Designing a minibinder for a Chroococcales calcium-binding protein

The target is a calcium-binding protein from Chroococcales, or possibly one domain of it: MALIEGTAGNDSRFGTNGNDTIRGFGGDDFLNGLGGSDQIFGGSGNDVLFGFGASDILNGGSGNDHVEGGLGFDVLTGGTGADRFVFRNGFDGSTDIITDFVVADDTLVFEDFGVGNGTLNVDAFRIGSAAGDSTDRFIYNSSTGDLFFDADGIGGIGQVHIATLSANLAMTNNDISLIA

The starting binder is: RYKKKEMSEDEMEEYMKEMFDEFMKMLKKYGDEKKDEIIDEFEKRAEEFGEEYGNEYGFADEMKAMFRAYRR

Structure prediction before any mutation:
């Protein structure tokens, strides 16, 4: 278990395979917890945070941050600014909690989900508890805050619970970005 | 002699850290004009690392993700 601290400038810090606390403070930082259950704080500036392994707590802070929990069940906070919460298909499939998603500012990013590239098509997004037709791919349940991915919509493949956000967000397809 | 053909977990971790340090130096020096090219090159290096030494500990995938985080 280590306490790992940056400076007011742009820093790069890697944790250990123990349960670490990592603080970037100011500047545009790169922080990767490695193994173990870590607490990672970006601070001010535009930071890049990776939990990597196990269940982590990530807080971007102020600025426009990249927040990627990785393996395990992570608790992700973007903070102020325009933050990107990034999920990769096939990494481990665990469900993360996003504590403070702000529809006006933040973006959910899904890499390698086989849905396309760029802003999610409006036909692929549904507010509800499950897909309503064969084109739906991401489903946000406004009453629970749950976000699901469904590879084939109403087809035979069941939906996967990717993340839980706040309930009653005014989510649209514009809040989801895809990378192929 | 190709000592990098067999790498322990600690050696793979150190390789990842050194590669990321080089990546950040390249972005700092040339990134204003060549960011996407630098990202592409380092993603390719991560893929080649995974093919050569495997992805047993997840480092090849992690390197790719770390480089991709800097794409626009």
């Amino acid at each position: 278990m280590a306490l790992i601290e940056g400076t007011a400038g742009n820093d790069s810090r890697f944790g250990t395979n123990g349960n670490d606390t990592i603080r970037g403070f100011g500047g545009d930082d790169f922080l990767n917890g490695l193994g173990g259950s870590d607490q990672i704080f970006g601070g001010s500036g535009n930071d890049v945070l990776f939990g990597f392994g196990a269940s982590d707590i990530l807080n971007g802070g102020s600025g426009n941050d990249h927040v990627e929990g990785g393996l395990g069940f992570d608790v992700l906070t973007g903070g102020t600014g325009a933050d990107r919460f990034v999920f990769r298909n096939g990494f481990d499939g665990s469900t993360d909690i996003i504590t403070d998603f702000v529809v006006a500012d933040d973006t959910l990013v899904f890499e390698d989900f086989g849905v396309g590239n760029g802003t999610l098509n409006v036909d692929a997004f549904r507010i509800g508890s499950a897909a309503g037709d064969s084109t739906d791919r991401f489903i946000y349940n406004s009453s629970t805050g749950d976000l699901f991915f469904d590879a084939d919509g109403i087809g035979g493949i069941g939906q996967v619970h990717i993340a839980t956000l706040s309930a009653n967000l005014a989510m649209t397809n514009n809040d989801i970005s895809l990378i192929a | 002699r190709y000592k990098k053909k067999e790498m322990s977990e600690d050696e793979m971790e150190e390789y990842m850290k050194e590669m990321f340090d080089e990546f950040m130096k390249m972005l700092k020096k040339y990134g204003d004009e060549k960011k996407d090219e630098i990202i592409d090159e380092f993603e390719k290096r991560a893929e080649e690392f995974g093919e050569e030494y495997g992805n047993e500990y997840g480092f090849a995938d992690e390197m790719k993700a770390m480089f991709r985080a800097y794409r626009r």

All structures and binding outcomes here are computed predictions, with no affinity measurements behind them.

What happens when the binder receives M16->V in helix 1 and F59->Y in helix 3?

Result: The pair is predicted to be very harmful. M16 originally rests against target F14, and F59 against target F52, but the variant has no reliable pose. The shorter valine may fail to reach F14, though the two mutations are not tested separately here.

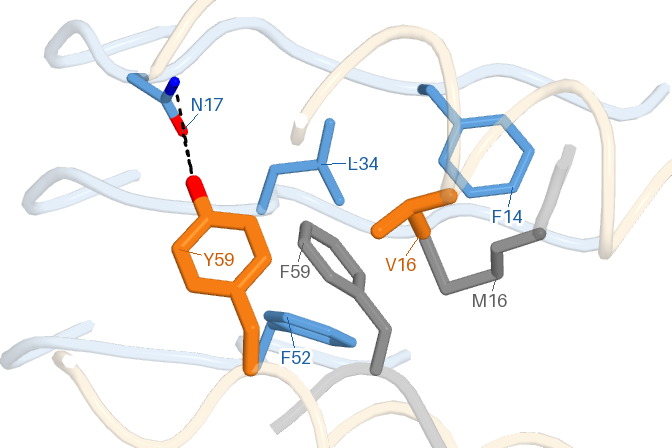
M16->V and F59->Y near target F14, N17, L34 and F52, with old side chains gray, new ones orange and target residues blue. The close-ups each come from a single predicted structure, whose polar contacts are dashed; the text follows the consensus of the predictions, so the two can differ.

What does Y70->R in helix 3 do?

Result: The calculation strongly disfavors it. The tyrosine lies against target F30 and V48, and with arginine the binder cannot be placed with confidence. A charged, flexible side chain probably suits this hydrophobic patch poorly.

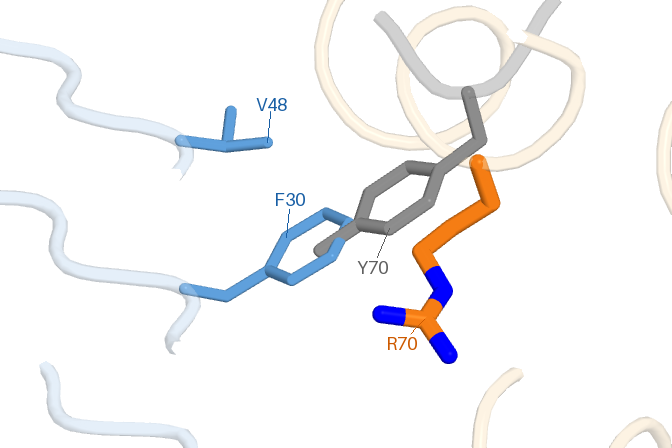
Y70->R beside target F30 and V48.

How does E13->Q in helix 1 fare?

Result: It comes out ahead in the prediction and becomes the working design. Glutamine keeps the contact with target L34 and adds a hydrogen bond to target N17. Its neutral amide can donate as well as accept hydrogen bonds, and may sit more comfortably than a charge beside leucine.

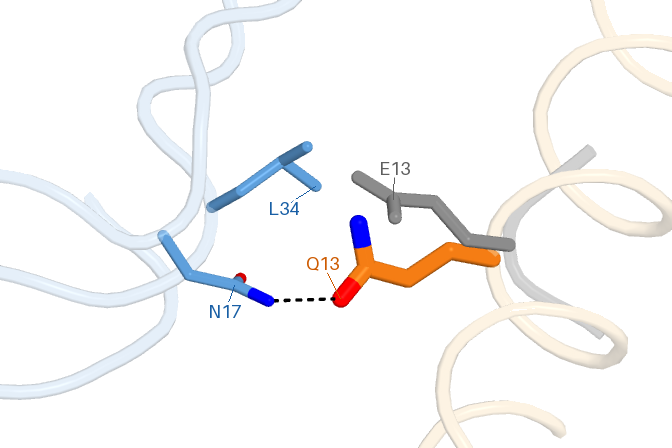
E13->Q beside target N17 and L34.

What follows from D61->S in helix 3?

Result: The mutation is predicted to be harmless but brings no gain, so it is not kept. Both residues hydrogen-bond to target R88 through the backbone, which may explain why the side chain matters little.

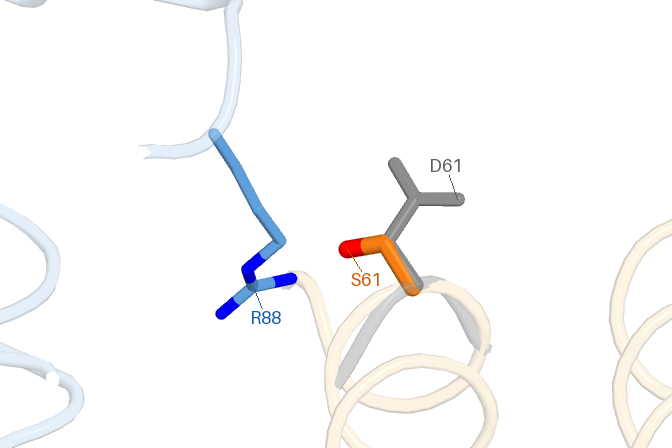
D61->S beside target R88.

What about R1->E, at the binder's N-terminus?

Result: Predicted binding is about the same, and R1 stays. Neither residue touches the target consistently. Elsewhere, binder Q13 loses its hydrogen bond to target N17, while binder R72 is no longer close to the like charge of target R84. These changes may offset each other.

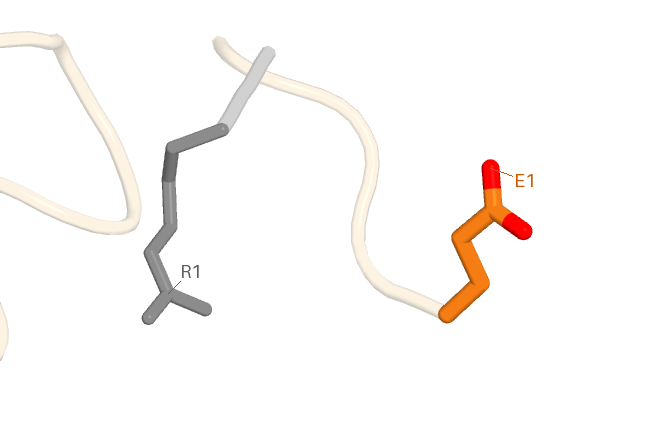
R1->E, with the old binder laid onto the new pose and no target residue near enough to draw.

How does the binder respond to E18->K in helix 1 together with F59->Y?

Result: This variant is expected to be a stronger binder, and both mutations carry forward. Position 18 has no lasting target contact before or after, and Y59 meets target F52 as phenylalanine did. The contacts do not explain the gain or assign it to either mutation. Tyrosine's acceptability here does suggest that M16->V caused the first variant's trouble.

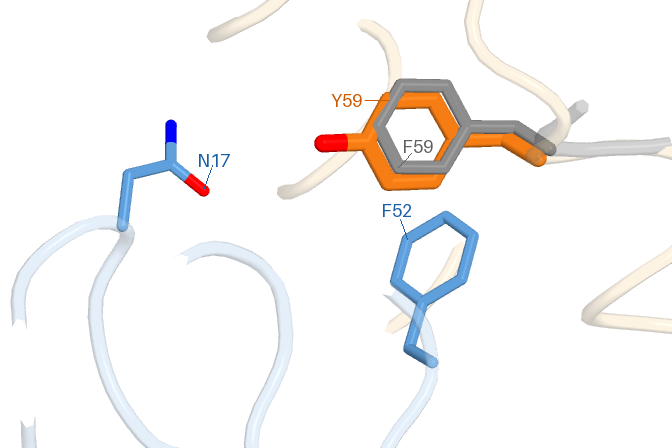
F59->Y with target N17 and F52.

What is the effect of M19->E in helix 1 with R72->Q at the C-terminus?

Result: The pair is predicted to stabilize the complex, and both join the working design. Position 19 stays out of steady contact, while Q72 settles against target R84, where R72 had no consistent hold. Removing a positive charge near that arginine plausibly helps, although M19->E may contribute too.

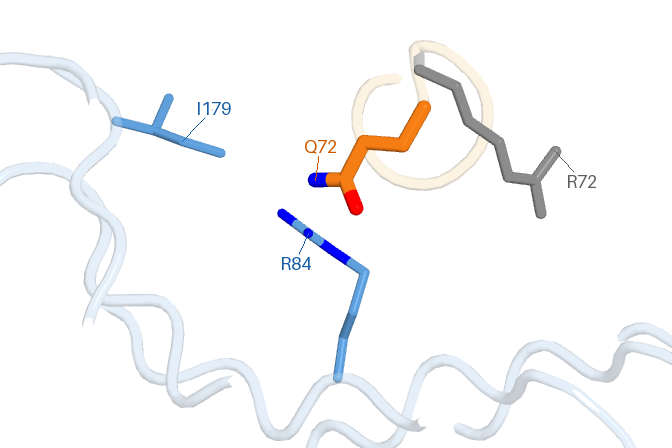
R72->Q near target R84 and I179.

What does K35->R in helix 2 do?

Result: The prediction hardly moves, so K35 remains. The swap preserves the positive charge, and neither side chain engages the target steadily.

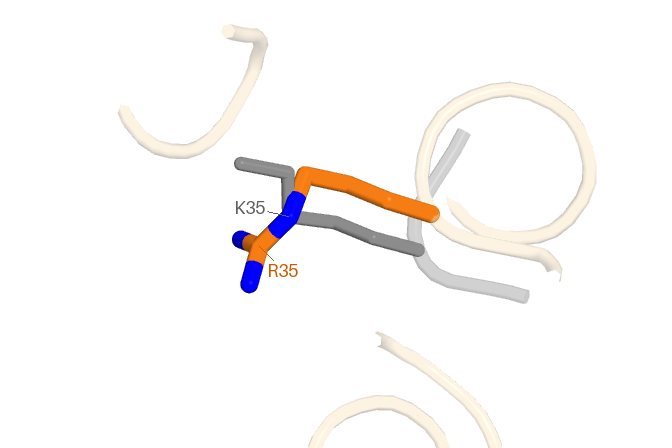
K35->R, with no target residue near enough to draw.

How do Y59->F and Y70->M, both in helix 3, fare together?

Result: They come out far behind in the prediction. F59 still contacts target F52, but M70 only grazes target F30 and V48. Binder R68 also loses a salt bridge to target D112. Methionine probably covers the patch less well than a broad ring, though the reversal at 59 may share in the loss.

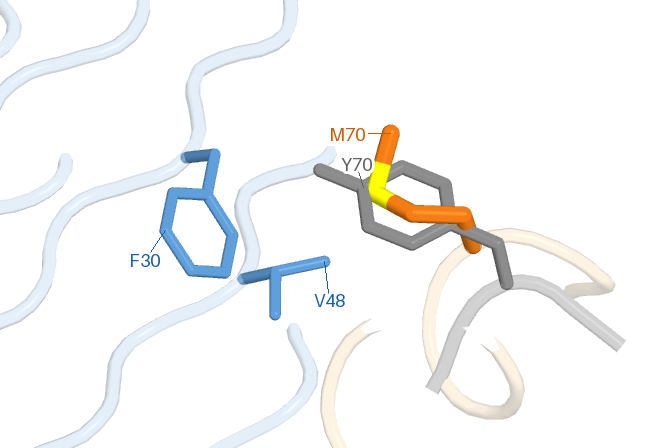
Y70->M beside target F30 and V48.

What happens with E47->D in helix 2 plus D61->S?

Result: The calculation is indifferent, and neither is kept. Position 47 has no regular target contact with either acid, and S61 again preserves the backbone hydrogen bond to target R88.

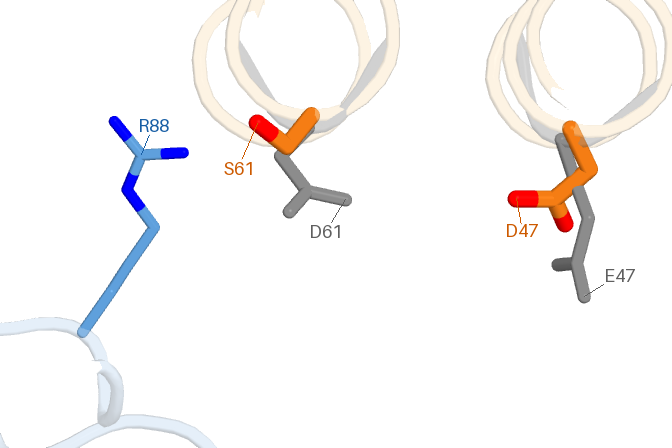
D61->S and E47->D, with target R88.

What comes of pairing E62->I in helix 3 with Y70->M?

Result: The pair is predicted to destabilize the complex severely, and no dependable pose emerges. In the working design, E62 hydrogen-bonds to target N32, leans on target F52 and forms a salt bridge with target R88. Isoleucine cannot supply those polar interactions, and the ring facing target F30 and V48 is gone as well, so either loss could matter.

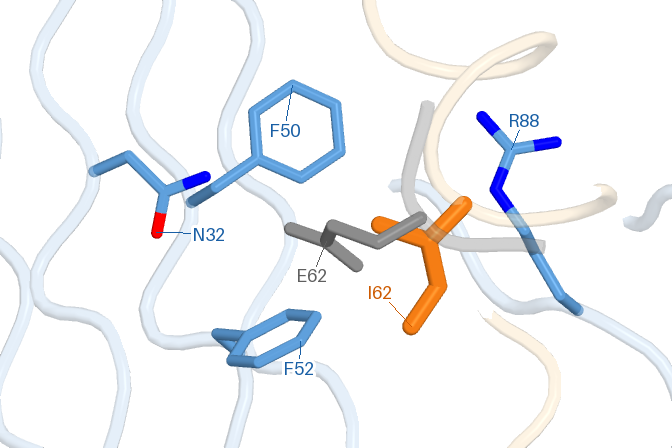
E62->I near target N32, F50, F52 and R88.

And E62->K with Y70->F?

Result: This variant is expected to be a much weaker binder, and its placement is uncertain. Lysine would bring a positive charge to target R88 in place of a salt bridge partner. Phenylalanine keeps a ring for target F30 and V48, but its own effect cannot be read from this pair.

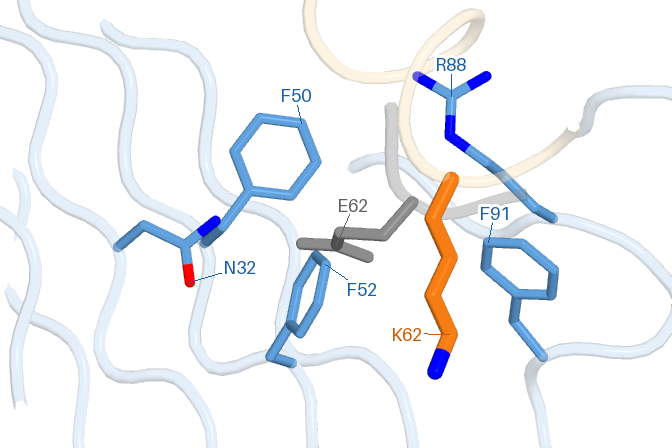
E62->K near target N32, F50, F52, R88 and F91.

How does E62->L fare alongside A69->M, also in helix 3?

Result: The calculation strongly disfavors them and yields no trustworthy pose. Leucine lacks the carboxylate that serves target N32 and R88. A69 fits against target F50 and H66, where methionine may be too bulky, though its share of the loss is unknown.

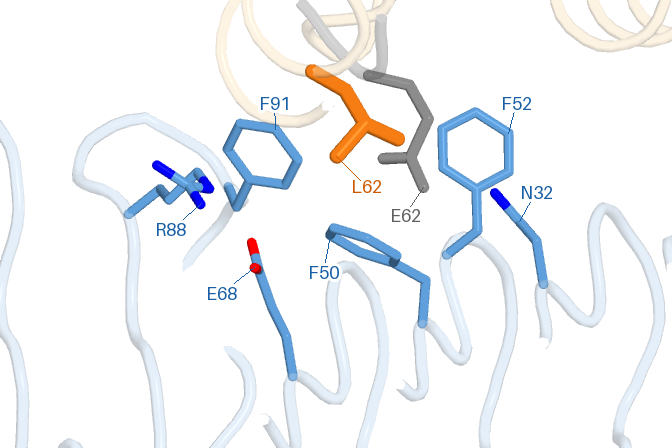
E62->L near target N32, F50, F52, E68, R88 and F91.

What do K17->L in helix 1 and A69->D do?

Result: Together they are predicted to be very harmful, leaving the binding mode unresolved. K17 previously lay against target F14, a contact that branched leucine may not reproduce. Aspartate would press a charge against target F50 and H66, which may be costly to bury. Either mutation could be responsible.

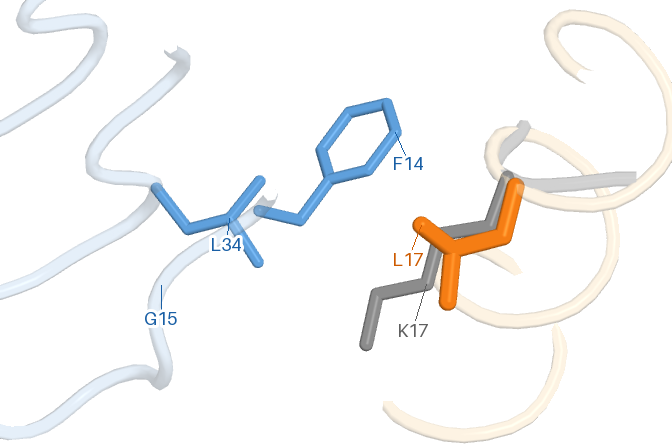
K17->L near target F14, G15 and L34, with the variant laid onto the earlier design's pose.

What is the outcome of A65->W in helix 3 with Y70->M?

Result: The variant falls far behind in the prediction. W65 contacts target F50 and R88 as alanine did, but M70 merely brushes target F30 and loses V48. Binder E62 gains contact with F50 but loses its salt bridge to R88, binder D61 loses its backbone hydrogen bond, and binder R68 approaches R88's like charge. The large indole may disturb this polar network, although Y70->M clouds the attribution.

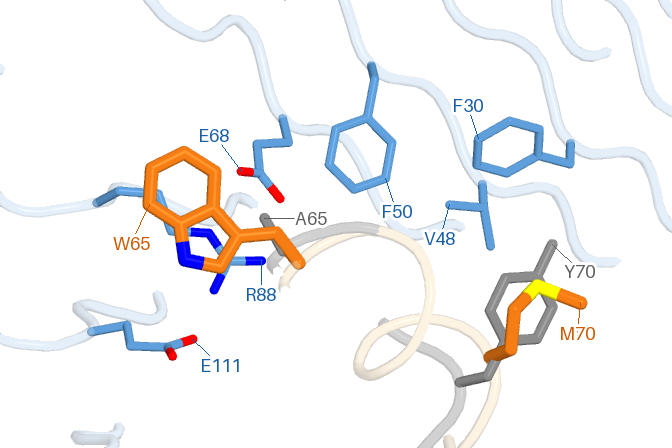
A65->W and Y70->M with target F30, V48, F50, E68, R88 and E111.

What does E62->I do alone?

Result: It is predicted to destabilize the complex greatly. Isoleucine still touches target F52, but the hydrogen bond to target N32 and the salt bridge to target R88 disappear. Binder D61 also loses its backbone bond to R88, and binder R68 comes near that positive charge. Hydrophobic contact appears unable to replace the carboxylate, consistent with every variant at 62.

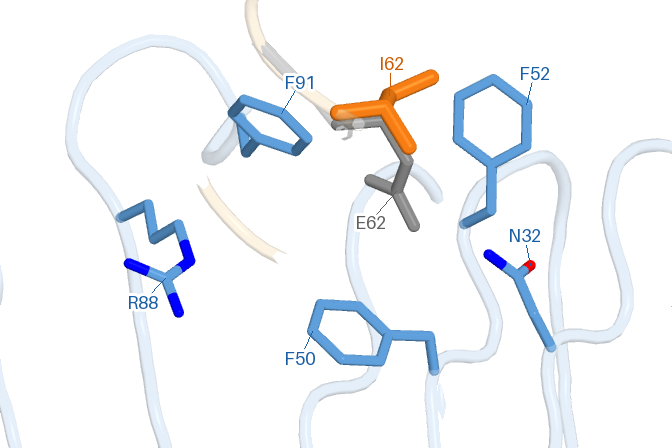
E62->I near target N32, F50, F52, R88 and F91.

The best design carries E13->Q, E18->K, M19->E, F59->Y and R72->Q. It has a confidently modelled interface and is predicted to bind far better than the start: RYKKKEMSEDEMQEYMKKEFDEFMKMLKKYGDEKKDEIIDEFEKRAEEFGEEYGNEYGYADEMKAMFRAYRQ

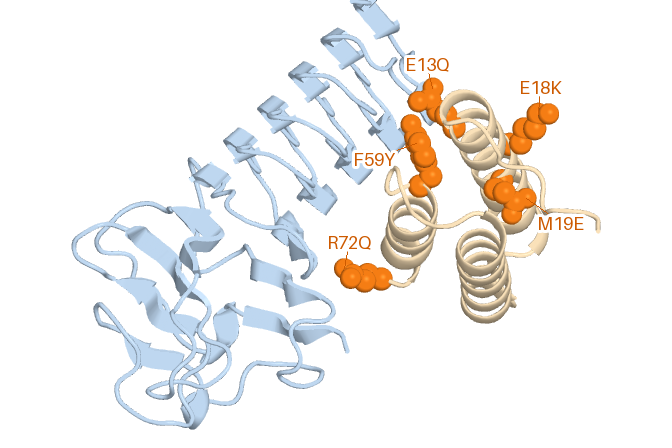
The final complex, with the target pale blue, the binder pale orange and side chains that differ from the start as orange spheres.

The predictions favor a binder that covers the target's aromatic strands with helices 1 and 3. Binder M16, K17, F20 and M66 gather around target F14, with F20 and M66 also reaching F30, and M66 reaching F50. An aromatic ring at binder 59 meets target F52, and tyrosine at 70 covers target F30 and V48. Small alanines at 65 and 69 seem to suit the fit against target F50, although their replacements appear only in pairs.

Among polar contacts, the calculations favor glutamate at binder 62 for target N32 and R88, and glutamine at 13 for target N17. Neutral Q72 beside target R84 and the salt bridges from binder R68 to target E111 and D112 accompany the best design. The clearest things to avoid are arginine at 70 and loss of the carboxylate at 62. Valine at 16, methionine at 70, and bulk or charge at the two alanines also look unfavorable, on evidence from paired mutations.